Fitting a minibinder to an NmrA-like protein

How do you grip a surface of small alanines and greasy side chains that has charged glutamates set among them? A binder must cover the nonpolar patches closely while leaving the charges access to water or a hydrogen-bonding partner. That is the problem posed by this site on an NmrA-like family protein from Actinomycetes. All structures and binding effects here are computed estimates that only experiments could confirm.

Target sequence: MLAKDAETHPLAKPHLDVEQALTAAPVRSTLLRPGAFAGNALAWSWSVKADAPVSLPYPGAYNDPVHEADLAEAAAAVLTDPAALGGRAYTLTGPESITCAGQLDIISRATGQDIAIRNVTPEEWKAEVADYMPGLVADALLDWQRTNDGVPTEITTDLDRLIGRPGRTFAAWAQEHAAAFKP

Starting binder sequence: SRRDDRLAVLYYFIEGLLLSLGLDEEEAKEVLEEFAELIEEILDNDFSREEIAEKLLDFIEEVYARYR

Predicted complex (target, then binder):
Amino acid sequence: MLAKDAETHPLAKPHLDVEQALTAAPVRSTLLRPGAFAGNALAWSWSVKADAPVSLPYPGAYNDPVHEADLAEAAAAVLTDPAALGGRAYTLTGPESITCAGQLDIISRATGQDIAIRNVTPEEWKAEVADYMPGLVADALLDWQRTNDGVPTEITTDLDRLIGRPGRTFAAWAQEHAAAFKP
Amino acid sequence: SRRDDRLAVLYYFIEGLLLSLGLDEEEAKEVLEEFAELIEEILDNDFSREEIAEKLLDFIEEVYARYR
Repeated sequence: MLAKDAETHPLAKPHLDVEQALTAAPVRSTLLRPGAFAGNALAWSWSVKADAPVSLPYPGAYNDPVHEADLAEAAAAVLTDPAALGGRAYTLTGPESITCAGQLDIISRATGQDIAIRNVTPEEWKAEVADYMPGLVADALLDWQRTNDGVPTEITTDLDRLIGRPGRTFAAWAQEHAAAFKP
Repeated sequence: SRRDDRLAVLYYFIEGLLLSLGLDEEEAKEVLEEFAELIEEILDNDFSREEIAEKLLDFIEEVYARYR
């Protein structure tokens, strides 16, 4: 990976340094805090393409999947009208609180595939992802799911306000990305 | 202008993506360097709202294609 000059990029600094600078500075900041990206469901695509069960540590954990096109529109809105929309924090959710199992059901309908779920322990799941996912990231995802297991997430109107319409559904996302789940 | 405020908005835009992909440190740095180039392009030009949204979505989809 060449032709990049990391010394000239403002975001070449460590992630922690950027957050500390924003928190410590007496500067009005606009914070977009998205919930679960709809694209998180792509983690399941390998199993679905292989006609293998999807391992879920918490099938009943709720997510609030936010469509990436809506996130892009929300960011663009704030960047182009900071006087009206900036200087505050937004919690951006999709329009529906959906369990992990519910998301797979939606994908099943979008692709026409039967999708089997293997309910595994958190420890088994962490072992399954260890080859490609850092342990701290895996722990954070498990903690989110454990906290929301059987507990619907709160749906906010912040996304809708920023984009001027209801956010796109996970079903729409699944239709648009169906090819990613097919062999 | 308030470049740092706009960078904060763009930075938090990508944070959820990087977490969802579970990238290691080197992979995440590469994505962030590419994103930083996109941020500089957006901040140094007078793109419309629709153009900015399209550029941000295209970036996300390219990252998905690379890592998913």

The binder has 68 residues in three helices. On helix 1, its Val9 and Leu10 meet target Leu79, Phe13 meets target Leu71 and Ala72, and Leu17 meets target Phe37. Helix 3 lies along the target helix bearing Glu68, Ala69, Ala72 and Ala76. Mutations always refer to the binder, and each design is made from the running best, initially the starting sequence.

Design 1. Would ordering E15D+E37L+L57F give me a better binder than I have now?

Prediction: No, an equivalent one. On helix 1, Glu15 sits near the like charge of target Glu19, while the shorter Asp15 has no lasting contact. Position 37 on helix 2 stays off the target, and Phe57 on helix 3 covers target Glu68 and Ala69 as leucine does. The pose moves, but the set is not kept.

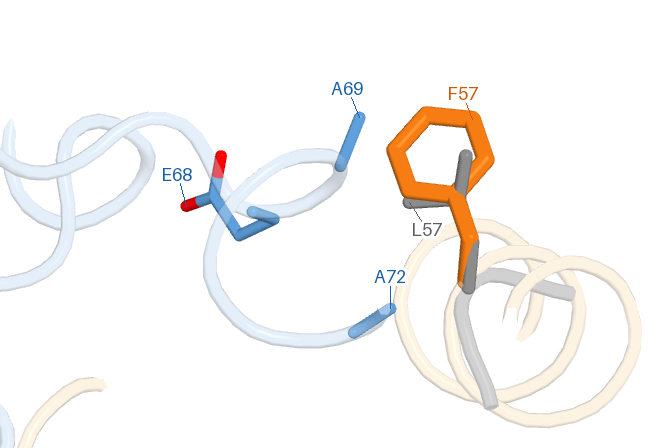
L57F beside target Glu68, Ala69 and Ala72, with the old side chain gray, the new one orange and target residues blue. Dashes in these pictures mark polar contacts in a single prediction; the text goes by what most predictions agree on, which may be fewer bonds.

Design 2. In which direction does V9I+F13Y+L57T push binding?

Prediction: Downward. The binder shifts, and position 9 trades target Thr30, Leu32 and Leu79 for Leu31. Tyr13 leaves target Leu71 and Ala72 for Arg33, and the smaller Thr57 keeps only target Ala69. Disrupted nonpolar packing may explain the loss, though no single mutation can be blamed.

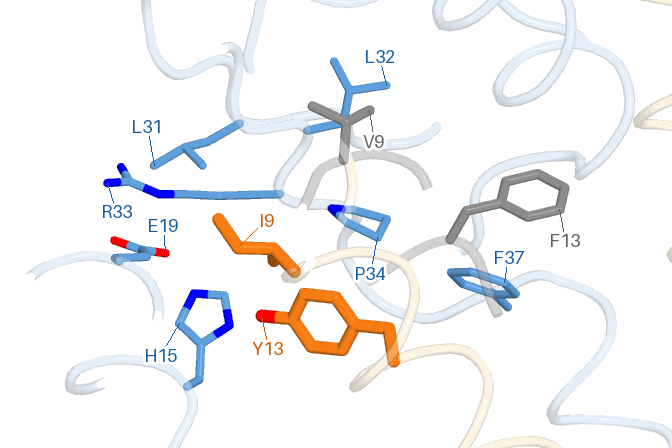
V9I and F13Y near target Leu31, Leu32 and Arg33, with the old binder laid onto the new pose.

Design 3. Is the E40T variant a stronger binder than the running best?

Prediction: No, equivalent. Neither side chain at this helix 2 position holds on to the target, which may be why removing the charge matters little. The pose adjusts, and binder Arg6 gains a hydrogen bond to the backbone of target Leu79 while Val9 loses some packing.

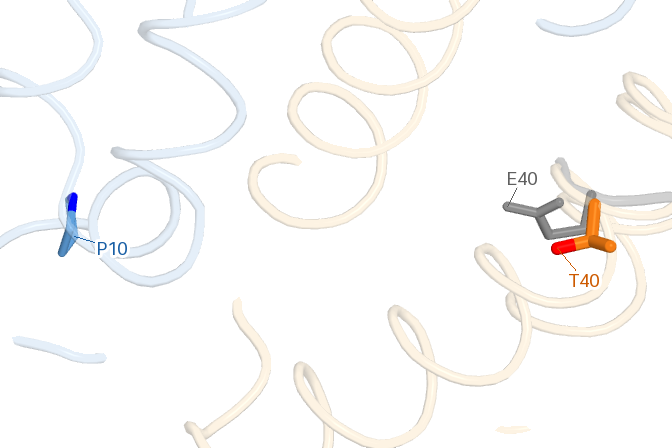
E40T shown with target Pro10.

Design 4. Is it fair to say that V9S+Y11K+Y12Q outperforms the running best?

Prediction: No, it underperforms. Helix 1 settles differently, with Ser9 against target Val78 in place of valine's partners. Position 11 moves from target His15 to Leu22 and Val27, hydrogen-bonding to the Leu22 backbone, and position 12 moves from target Glu19 and Leu31 to Leu32. Making all three positions more polar at once may cost too much nonpolar surface.

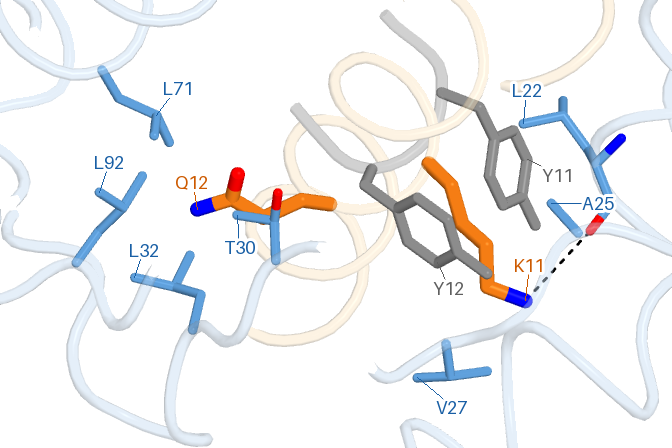
Y12Q and Y11K among target residues including Leu22, Val27 and Leu32.

Design 5. Does the binder bind the target better with L17Y?

Prediction: No, worse. Tyrosine still meets target Phe37, but the binder shifts, pulling its Val9 off target Thr30 and Leu32 and its Tyr12 off target Glu19. The larger, hydroxyl-bearing ring probably fits this spot on helix 1 less well than leucine.

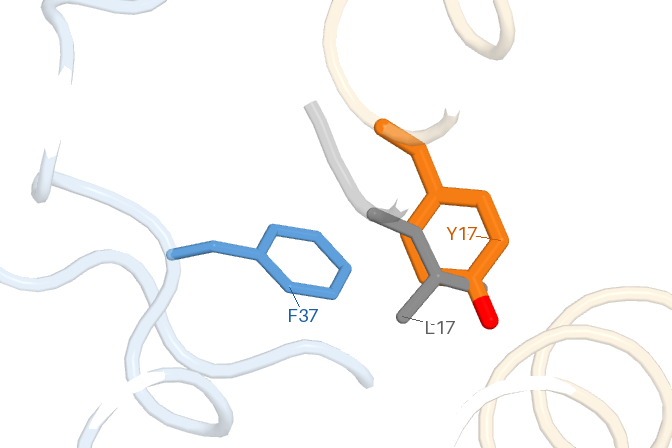
L17Y beside target Phe37.

Design 6. Is F13W worth making?

Prediction: Not for binding; no change is expected. Tryptophan keeps phenylalanine's contacts with target Leu71 and Ala72, reaches Ala75, and forms hydrogen bonds with the backbones of target Leu32 and Leu71. There seems to be room for a larger ring, but extra contacts need not mean stronger predicted binding.

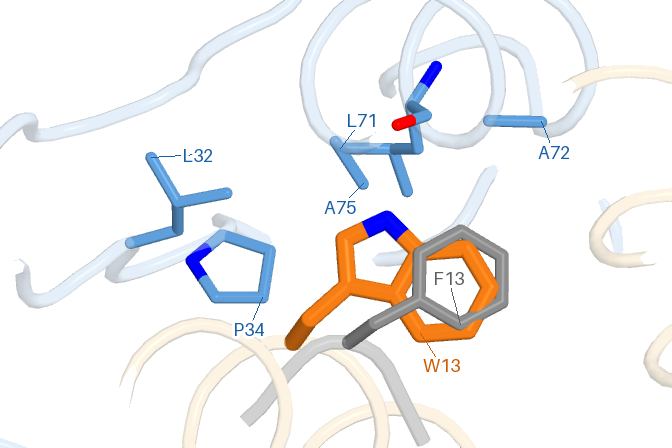
F13W with target Leu32, Pro34, Leu71, Ala72 and Ala75.

Design 7. Would ordering V9S alone get me a better binder?

Prediction: No, an equivalent one. Serine keeps target Thr30 but gives up valine's contacts with Leu32 and Leu79. That packing appears dispensable, and V9S by itself does not account for the loss in design 4.

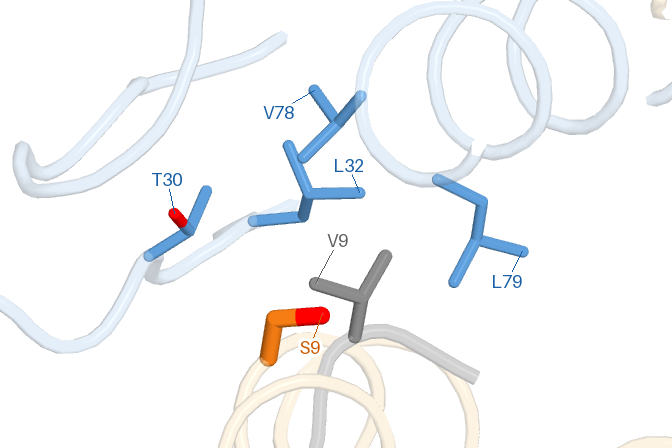
V9S with target Thr30, Leu32, Val78 and Leu79.

Design 8. Which way does Y11V+E34D+E61D push binding?

Prediction: Nowhere; it stays put. Val11 touches target Val18 where tyrosine lies on His15. Position 34 on helix 2 remains clear of the target, and shortening Glu61 on helix 3 removes only a faint contact with target His177. The starting sequence is still the running best.

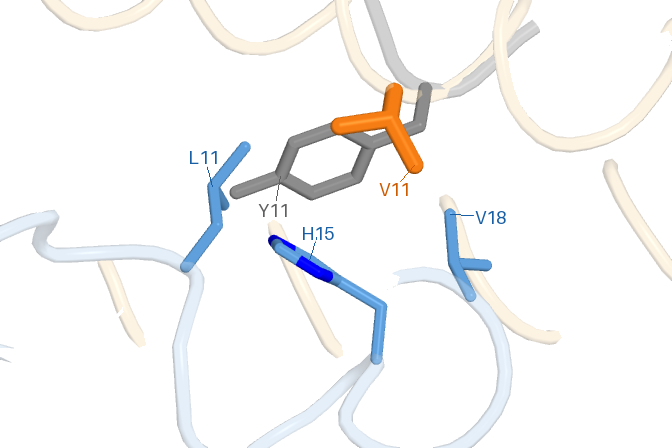
Y11V with target Leu11, His15 and Val18.

Design 9. Is the E33I+A53L+R68Q variant stronger than the running best?

Prediction: No, much weaker. Position 33 on helix 2 has no stable contact either way. On helix 3, Leu53 adds target Ala72 to alanine's contact with Glu73, while binder Leu57 slips off target Glu68. At the binder's tail, Gln68 leaves target Leu42 to hydrogen-bond with Trp46. Leucine may crowd the two helices, but its effect is not isolated.

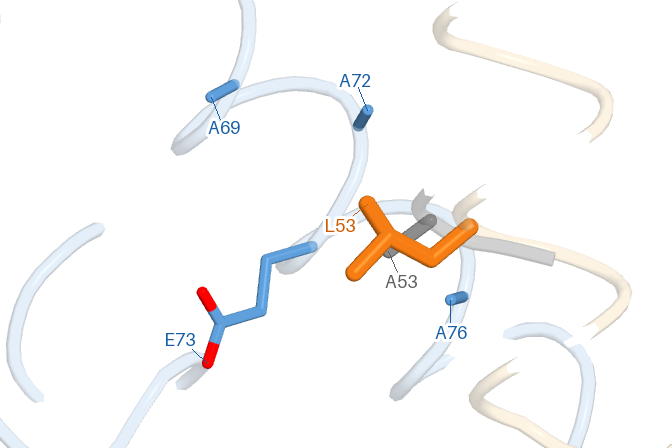
A53L facing target Ala69, Ala72, Glu73 and Ala76.

Design 10. Is it true that Y12S outperforms the running best?

Prediction: Yes, it does. Tyr12 on helix 1 lies against target Glu19 and Leu31, whereas serine touches only Leu31. The binder repositions, its Asp5 reaching target Gly86 while its Val9 and Ser20 shed some contacts. Removing the bulky ring may let the helix seat more comfortably. Y12S is carried forward.

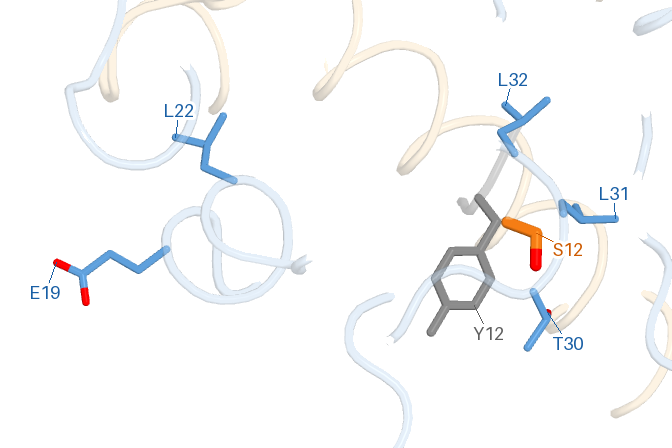
Y12S with target Glu19, Leu22, Thr30, Leu31 and Leu32.

Design 11. Does the binder bind better with E33F?

Prediction: No, worse. Glu33 on helix 2 just grazes target His15, and phenylalanine finds no lasting partner. So small a contact change hardly explains the drop, though an uncovered aromatic ring may suit this position poorly.

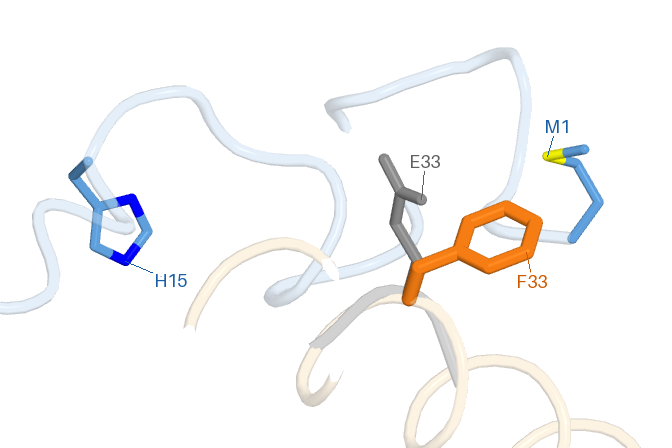
E33F with target Met1 and His15.

Design 12. Is K29E+E33K+I39M worth making?

Prediction: Probably, yes; a gain in binding is expected. All three lie on helix 2. Glu29 reaches target His15, where lysine has no steady partner, and Lys33 brushes target Pro14 instead of His15. Position 39 stays off the target, and binder Ser12 loses target Leu31. An acid can pair well with histidine, but the credit belongs to the set, which joins Y12S in the running best.

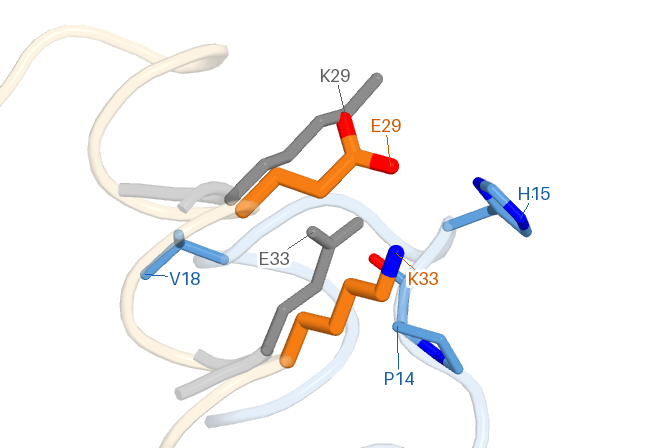
K29E and E33K with target Pro14, His15 and Val18.

Design 13. Would ordering L19F+I60M+Y64F give me a better binder than I have now?

Prediction: No, a worse one. In a shifted pose, position 19 on helix 1 swaps a light touch on target Val137 for Met1 and Leu2. On helix 3, Met60 extends beyond target Glu68 to Phe37 and Ala72. Phe64 gains target Phe37 but loses Leu42 and, lacking a hydroxyl, the hydrogen bond to Glu68. Covering that carboxylate without a partner could be costly, but the three effects are entangled.

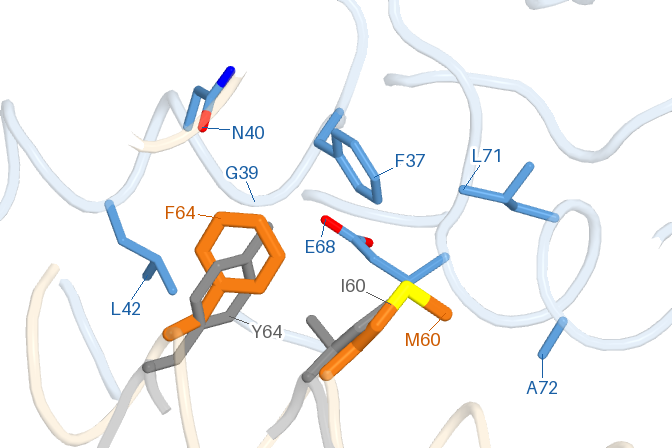
Y64F and I60M among target residues including Phe37, Leu42, Glu68 and Ala72.

Design 14. In which direction does D5R+Y11K+R68M push binding?

Prediction: Neither; it holds level. The pose changes, and Arg5 on helix 1 rests on target Pro82, which aspartate only skims. Position 11 leaves target Leu11 for Leu22, its lysine hydrogen-bonding to the backbones of Ala24 and Ala25. Met68 keeps target Leu42 and adds Asn40 and Ala43. The set is not kept.

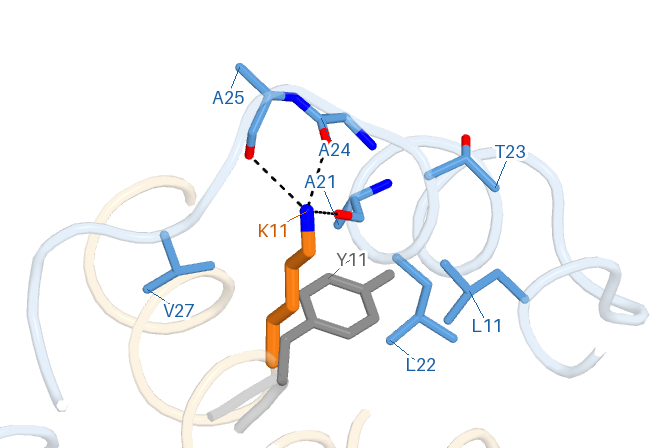
Y11K with target residues including Leu11, Leu22, Ala24 and Ala25.

Design 15. Is I60M alone stronger than the running best?

Prediction: No, far weaker. Methionine keeps isoleucine's contact with target Glu68 and adds Phe37, but binder Tyr64 loses target Leu42. The longer, flexible chain may unsettle its neighbour's packing. Design 13 also carries I60M and falls less, so its loss cannot be pinned on Y64F.

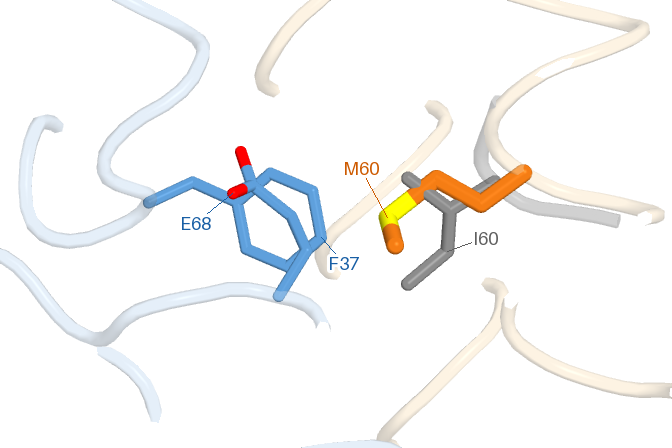
I60M with target Phe37 and Glu68.

The best design overall is design 12, carrying Y12S+K29E+E33K+I39M. It is predicted to bind better than the start, with a confidently modelled interface.

Final binder sequence: SRRDDRLAVLYSFIEGLLLSLGLDEEEAEEVLKEFAELMEEILDNDFSREEIAEKLLDFIEEVYARYR

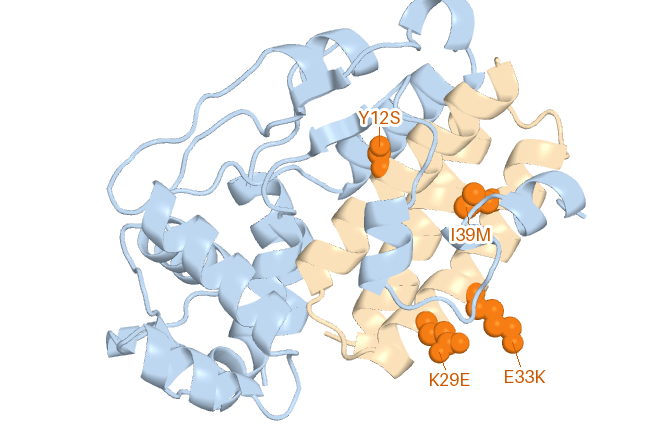
The final complex, with the target pale blue, the binder pale orange and side chains that differ from the start as orange spheres.

What does this target want? The predictions favor a mostly nonpolar face built from helices 1 and 3. On helix 1, keep leucine at 17 against target Phe37, phenylalanine or tryptophan at 13 against target Leu71, and a small serine at 12. Positions 9 and 11 appear more forgiving. On helix 3, compact, branched Ile60 is favored against target Glu68. Small Ala53, a large nonpolar residue at 57, and Tyr64 with its hydrogen bond to target Glu68 are sensible to retain, though none is tested alone.

Binder Leu10, Ile52 and Leu56 cover target Leu79, Ala76 and Ala72, while Arg6 and Arg49 hydrogen-bond to the target backbone; these positions are never varied. On helix 2, the predictions favor Glu29, Lys33 and Met39 as a group. They argue against methionine at 60, tyrosine at 17 and phenylalanine at 33, and against adding bulk simply to make more contacts.